# An antibody Fv against a Burkholderiales inhibitor I9 domain-containing protein

Target sequence, possibly one domain of the protein: MTTLTLTFNGLPGEARRALGGLLRRYRSAYFVERSSNEFAVTADEATAAELARQPHWSTRPAPAPAR

Starting heavy-chain and light-chain sequences: VH: EVQLVESGAEVKKPGSSVKVSCKASGGSFSNSLFSWVRQAPGQGLEWMGGIIVRLGAANYAQKFQGRVTITADRSTSTVYMELSGLRSEDTAVYYCARNENLNGSKVSILWGRGTLVTVSS VL: QSVLTQPPSASGTPGQRVTISCSGSSSNIGNKYVYWYQQLPGTAPKLLIYRNNERPSGVPDRFSGSKSGTSASLAISGLRSEDEADYYCATHGDTPYERVFGGGTKLTVL

Backbone model:
């Protein structure tokens, strides 16, 4: 499992509607809303790779746990 | 009604481990993010870590990395927090909490009553 | 030291309006939701405000939240003696599932 930060590239008020498609397509993923346009998503590696390529979203890896 | 029932108070010696349980009733256990938050006497709230039950995905605060383990048992709807290498500064009330998430149609933020863990020699 | 800074205490008299501040940064309050918790003496924290200014069912509307820039505020109107409690602000961190708390404010009702 890995976690990505997703930020919507459009208007912040539109991010939840745009997220609707991702929620329907990636039902195995778990999304946490951090703001109106920023989400944390936890998924398996294959799903995370697909999410990282989604148009209209910027992605970055979550900070790794320190050792 | 949705409830979180934590295990009873414990007294532990330095260097030992403690495992606190948090039994959930009501709601969707598998589609929940559970957090563990502690509060030392007279102090504020400190996030320790959390788990997404459905995914078995746990993550921990840097301060506790290597000492804390959070697990879930779907068959009993129970989340566990185990803290090892106990020191006197680990004396605190340990809360489980169910956090809001997008997988539910409602915000669900509920706290257990807390479990006092006392570490003394 | 807390990442989120709250005054350690606040006070008011019954019927007054009081506010409790929470100062953070552009990386937390500035771009993430703020939450407020009430902790009555000897009890677990209870959610008062989520997503900056929304109230859960059962929380009276005399509790309100607001956010501006890197600061947030909890307002309590029509102050009552039962509002005497500790109040914590919180937000998301960048670490997965992370919750960052303020140091807390002890509210006294005189």

The site spans the target's strand residues Tyr30 to Ser35, neighbouring Thr3 and Thr42, a nearby helix and the proline-rich tail. Numbering is sequential along each chain, not by an antibody scheme. Every structure and outcome here is a computed prediction, not a laboratory measurement.

## CDR-L3 and the target's strands

Should a variant with arginine in place of light-chain Lys32 (CDR-L1) and tryptophan in place of light-chain Pro96 (CDR-L3) bind worse than the starting design?

No, it is predicted to bind better, and both substitutions carry forward. Arg32 keeps the salt bridge to target Glu38, though near the like charges of target Arg34 and Arg60. Proline packed against target Thr3 and Ala62; tryptophan hydrogen-bonds to Thr3 and, through its backbone, to Arg34. Those bonds may explain the gain, along with light-chain Tyr97 now reaching target Tyr30 and Val32.

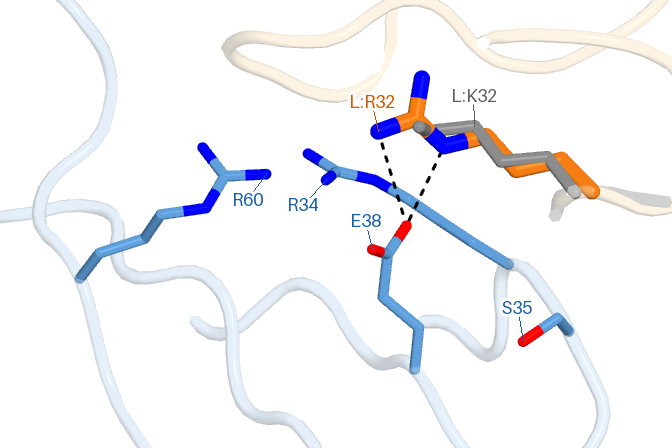
Arginine in place of light-chain Lys32 near target Arg34, Glu38 and Arg60, with the old side chain gray, the new orange and the target blue. These views use one predicted model apiece and draw its polar contacts as dashes; the text follows the consensus of the predictions, so the two can differ.

Is a variant with tyrosine in place of heavy-chain Asn31 (CDR-H1), threonine in place of light-chain Arg32 and phenylalanine in place of light-chain Tyr97 a poorer binder than the best design so far?

Yes, a far poorer one in the prediction. Position 31 only grazes the target either way, and Thr32 forfeits the salt bridge. Tyr97 hydrogen-bonded to target Thr42 and the Tyr30 backbone; phenylalanine holds no lasting contact, suggesting the hydroxyl anchors the ring.

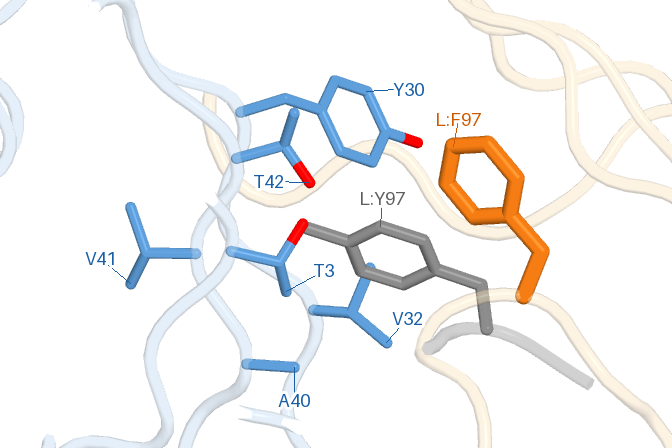
Phenylalanine in place of light-chain Tyr97, with target Tyr30, Val32 and Thr42.

Does binding survive phenylalanine in place of both heavy-chain Leu55 (CDR-H2) and Lys106 (CDR-H3), plus asparagine in place of light-chain Asp94 (CDR-L3)?

No, predicted binding weakens sharply. Phe55 adds target Ala43 to leucine's contacts with Met1 and Thr42, while neither residue at 106 engages the target. Asn94 loses the backbone hydrogen bond to target Arg34. Removing a negative charge beside that arginine may be costly.

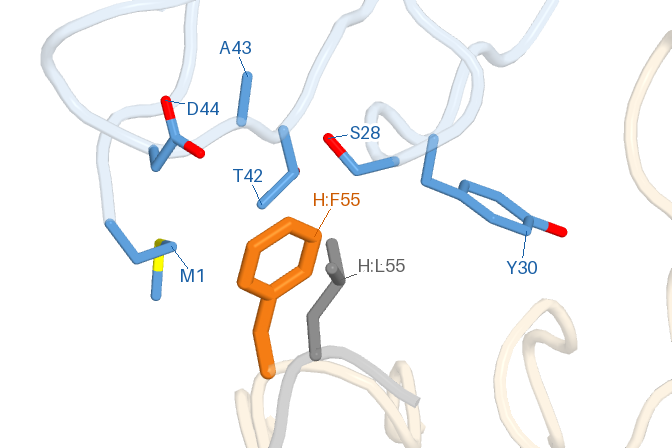
Phenylalanine in place of heavy-chain Leu55, with target Met1, Thr42 and Ala43.

How would the binder fare with glycine in place of heavy-chain Leu55, alanine in place of heavy-chain Lys106 and tryptophan in place of light-chain Tyr97?

It is expected to fare far worse. Glycine gives up the packing against target Met1 and Thr42, and position 106 stays unengaged. Trp97 retains only target Val32, without tyrosine's hydrogen bonds. Both contact losses weaken the hold on Thr42, a plausible cause.

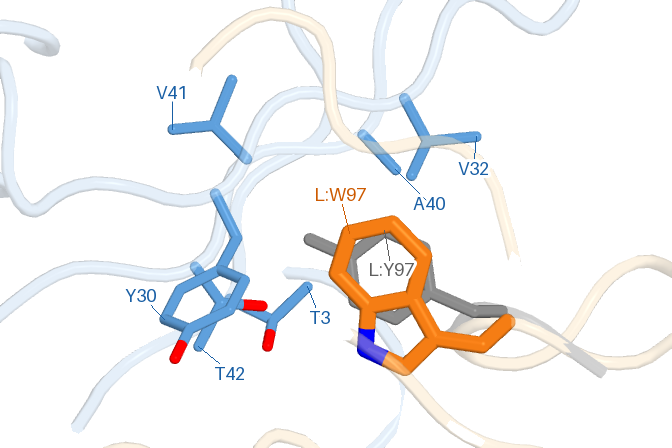
Tryptophan in place of light-chain Tyr97, with target Tyr30, Val32 and Thr42.

Do leucine in place of heavy-chain Asn103 (CDR-H3) and serine in place of light-chain Thr95 (CDR-L3) improve, impair or maintain binding?

They are predicted to impair it. Leu103 newly packs against target Leu19 and Leu23, and Ser95 trades packing on target Pro63 for a hydrogen bond to its backbone and contact with Pro65. However, light-chain Asp94 and Trp96 lose bonds to target Arg34 and Thr3 respectively, perhaps outweighing these gains.

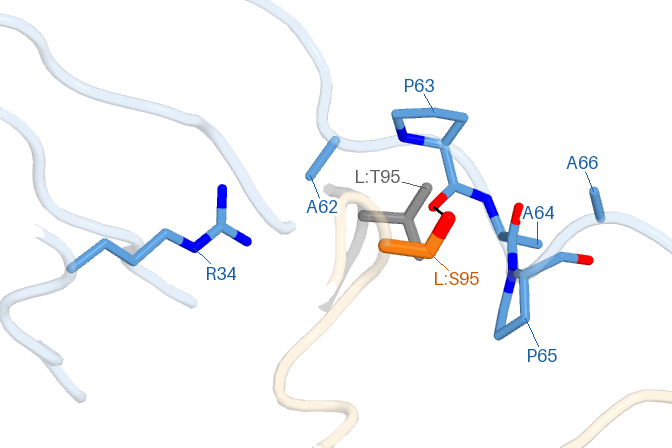
Serine in place of light-chain Thr95, with target Pro63 and Pro65.

Should isoleucine in place of heavy-chain Arg54 (CDR-H2), glycine in place of light-chain His92 (CDR-L3) and alanine in place of light-chain Trp96 make binding worse?

Yes, far worse by prediction. Arg54 hydrogen-bonded to the target backbone from Arg27 to Ala29, whereas isoleucine merely rests against Ser28. Gly92 loses the packing on target Arg34, and Ala96 exchanges tryptophan's hydrogen bonds for contact with target Val32. Any of these losses could contribute.

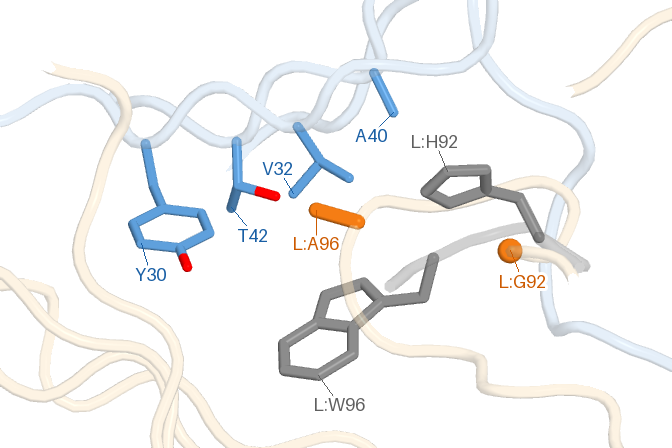
Alanine and glycine in place of light-chain Trp96 and His92, with the old binder laid onto the new pose near target Tyr30, Val32 and Thr42.

## CDR-H3 and CDR-L1

Is a variant with phenylalanine in place of heavy-chain Leu55, arginine in place of heavy-chain Asn101 (CDR-H3) and phenylalanine in place of light-chain Tyr33 (CDR-L1) a poorer binder?

No, it is modelled as a better one and becomes the best design so far. Asn101 had no stable contact; arginine hydrogen-bonds to the backbone of target Leu23, Tyr26, Arg27 and Ala29, and packs on Arg27 and Tyr30. Its long, donor-rich side chain suits exposed carbonyls and may drive the gain, though it is not tested alone. Phe55 again reaches target Ala43. Phe33 loses the hydroxyl's bonds but keeps its packing and its backbone pairing with target Arg34.

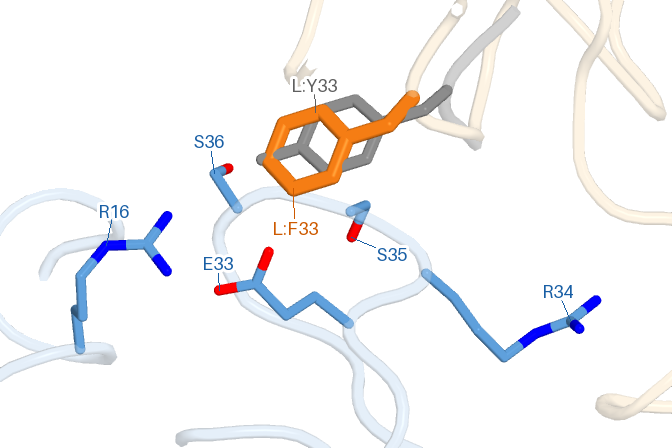
Phenylalanine in place of light-chain Tyr33, with target Glu33, Arg34, Ser35 and Ser36.

Does binding survive tyrosine in place of both heavy-chain Ser105 (CDR-H3) and light-chain Phe33 intact?

No, it is predicted to weaken. Tyr105 packs against target Arg16, which serine only brushed. Tyr33 loses contact with target Ser36, and its hydroxyl finds no partner. These small changes do not clearly explain the decline.

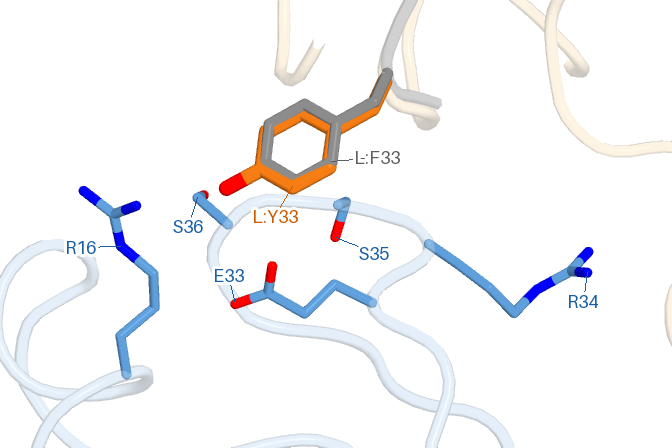
Tyrosine in place of light-chain Phe33, with target Arg16, Glu33 and Ser36.

## Around target Tyr30 and Glu33

How would the binder fare with serine in place of heavy-chain Leu33 (CDR-H1), valine in place of heavy-chain Ile52 (CDR-H2) and tyrosine in place of light-chain His92?

The prediction is worse than the best design so far. Both smaller heavy-chain residues still touch target Tyr30, but Val52 no longer reaches Thr42. Tyr92 gains target Val32 while losing histidine's bond to the Glu33 backbone. Heavy-chain Arg101 also sheds some hydrogen bonds, suggesting a looser fit.

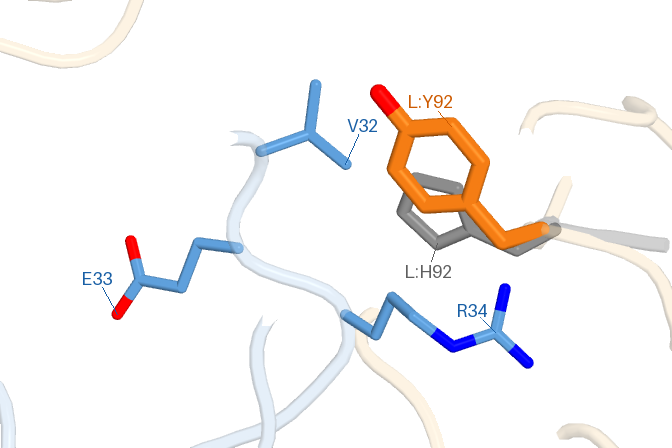
Tyrosine in place of light-chain His92, with target Val32, Glu33 and Arg34.

Do aspartate in place of heavy-chain Ile52 and lysine in place of light-chain Arg51 (CDR-L2) improve, impair or maintain binding?

They are predicted to impair it severely. No reliable pose emerges, so the new contacts are unknown. Ile52 packed against target Tyr30 and Thr42, where burying a charge would probably be costly. Arg51 formed a salt bridge with target Glu33, which lysine might not reproduce.

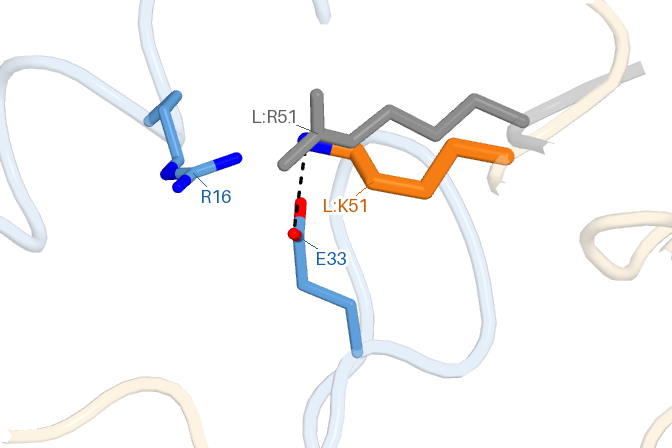
Lysine in place of light-chain Arg51, with target Arg16 and Glu33.

Should glutamine in place of heavy-chain Asn99, phenylalanine in place of heavy-chain Leu102 (both CDR-H3) and lysine in place of light-chain Arg32 make binding worse?

No, binding is expected to improve, and all three carry forward. Gln99 keeps the backbone bond to target Tyr30, and Lys32, like arginine, sits near target Arg34. Leu102 touched target Leu23, Phe31 and Glu33. Phenylalanine leaves Leu23 but adds Arg16, Leu19 and Phe39, and pairs backbones with Phe31. Better filling of this largely hydrophobic patch between helix and strands is the likeliest explanation.

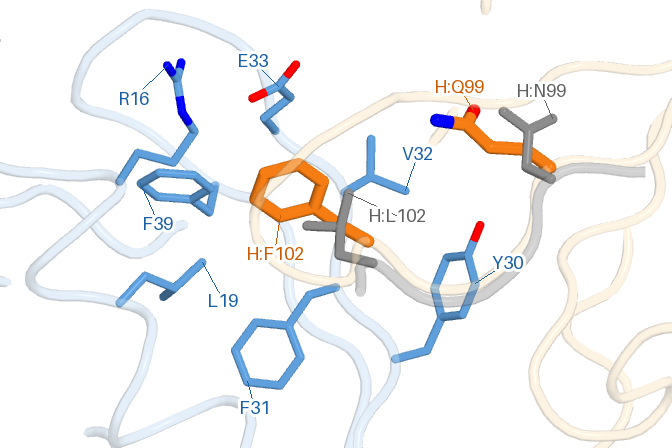
Phenylalanine and glutamine in place of heavy-chain Leu102 and Asn99, with target Leu19, Tyr30, Phe31 and Phe39.

Is a variant with tyrosine in place of heavy-chain Phe55, histidine in place of heavy-chain Arg101 and lysine in place of light-chain Phe33 a poorer binder?

Yes, it is predicted to be far poorer. With no dependable pose, the causes remain guesses. Histidine is probably too short for arginine's backbone bonds, and lysine would replace a ring with positive charge beside target Arg34. Tyr55 adds a hydroxyl to the ring that packed against target Met1.

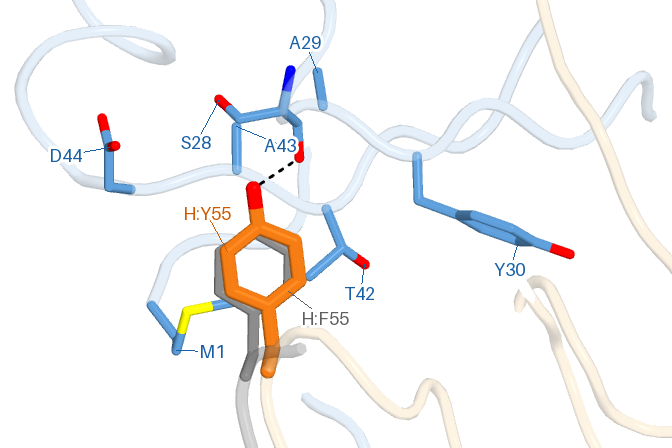
Tyrosine in place of heavy-chain Phe55, with target Met1, Thr42 and Ala43.

Does binding survive phenylalanine in place of light-chain Arg51 and glutamate in place of light-chain Tyr97?

No, modelled binding weakens greatly. Phe51 packs against target Arg16 and Glu33 but cannot form the salt bridge. Glu97 keeps none of tyrosine's contacts, including its packing on target Thr3, Tyr30, Val32 and Ala40, an uncharged surface probably unsuited to a carboxylate.

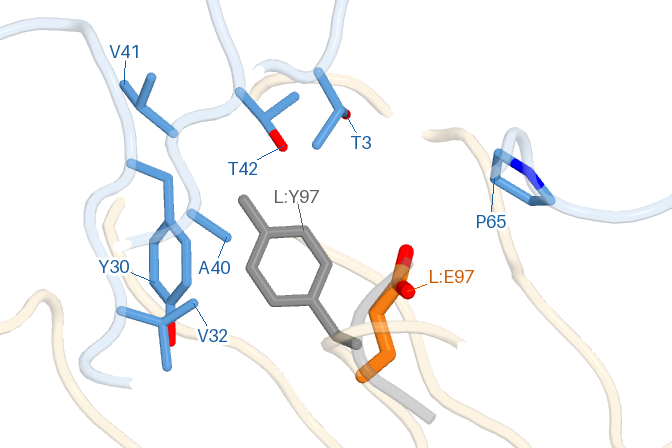
Glutamate in place of light-chain Tyr97, with target Tyr30, Val32, Ala40 and Thr42.

## CDR-H2 and the light-chain loops

How would the binder fare with tyrosine in place of heavy-chain Phe55, asparagine in place of light-chain Gly93 (CDR-L3) and glycine in place of light-chain Tyr97?

It is expected to fare worse. Tyr55 keeps phenylalanine's packing, adding target Asp44 and a bond to the Ser28 backbone. But Asn93 loses the backbone bond to target Arg34, and Gly97 abandons tyrosine's contacts, losses that seem to dominate.

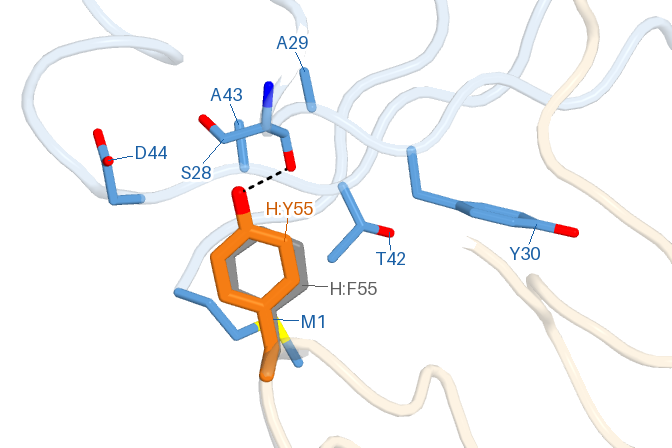
Tyrosine in place of heavy-chain Phe55, with target Ser28, Thr42 and Asp44.

Do arginine in place of heavy-chain Asn59 (CDR-H2) and tyrosine in place of light-chain Phe33 improve, impair or maintain binding?

They roughly maintain predicted binding, and neither is kept. Arg59 trades packing on target Ala64 for a bond to the Pro63 backbone. Tyr33 now hydrogen-bonds to target Arg16, Glu33 and the Ser36 backbone, but light-chain Gly93 loses its bond to target Arg34, perhaps offsetting this.

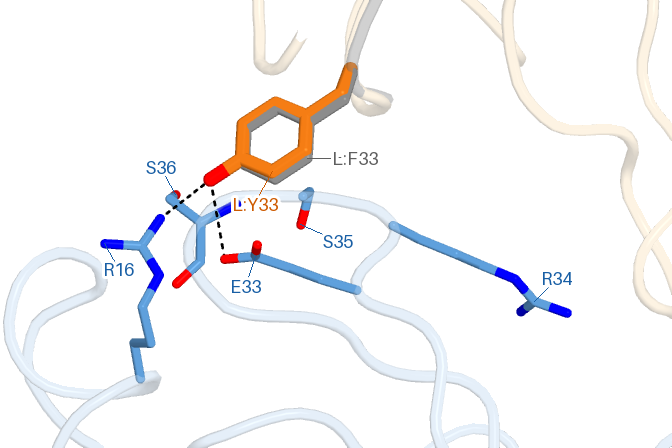
Tyrosine in place of light-chain Phe33, with target Arg16, Glu33 and Ser36.

Should aspartate in place of heavy-chain Asn31, leucine in place of heavy-chain Ala57 (CDR-H2) and tyrosine in place of light-chain Phe33 make binding worse?

No, predicted binding is about the same, and the best design so far stands. Both heavy-chain positions only skim the target, before and after. Tyr33 makes the same new bonds and light-chain Gly93 again loses its own, suggesting the hydroxyl brings little net benefit.

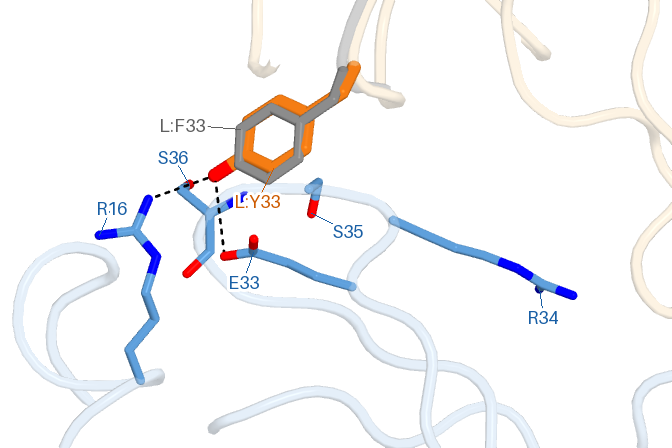
Tyrosine in place of light-chain Phe33, with target Glu33, Arg34 and Ser36.

## The whole interface

The best design overall carries heavy-chain Phe55, Gln99, Arg101 and Phe102 with light-chain Phe33 and Trp96. Its interface is confidently modelled, and it is predicted to bind far better than the start.

Its sequences are: VH: EVQLVESGAEVKKPGSSVKVSCKASGGSFSNSLFSWVRQAPGQGLEWMGGIIVRFGAANYAQKFQGRVTITADRSTSTVYMELSGLRSEDTAVYYCARQERFNGSKVSILWGRGTLVTVSS VL: QSVLTQPPSASGTPGQRVTISCSGSSSNIGNKFVYWYQQLPGTAPKLLIYRNNERPSGVPDRFSGSKSGTSASLAISGLRSEDEADYYCATHGDTWYERVFGGGTKLTVL

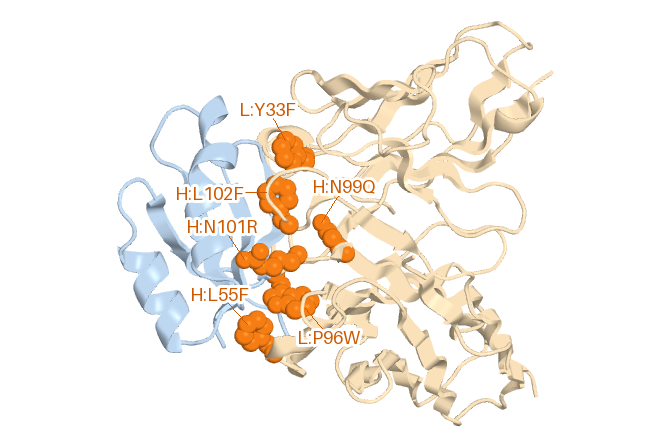
The final complex, with the target pale blue, the binder pale orange and side chains that differ from the start as orange spheres.

Although no substitution is tested alone, the predictions favor heavy-chain arginine at 101 for the target backbone around Tyr26, phenylalanine at 102 for the patch at Leu19, Phe31 and Phe39, and hydrophobic bulk at 52 and 55 over Thr42. On the light-chain side, they favor tyrosine at 97 to pack and hydrogen-bond around target Tyr30 and Thr42, tryptophan at 96 against Thr3, either phenylalanine or tyrosine at 33 along Glu33 to Ser36, and arginine at 51 opposite Glu33.

They argue against replacing light-chain Tyr97, putting charge on uncharged packing surfaces, and shrinking side chains that reach the target, such as heavy-chain Arg54 and light-chain His92. Extra contacts at the rim bring no predicted gain in variants that also loosen light-chain CDR-L3's hydrogen bonds to target Arg34.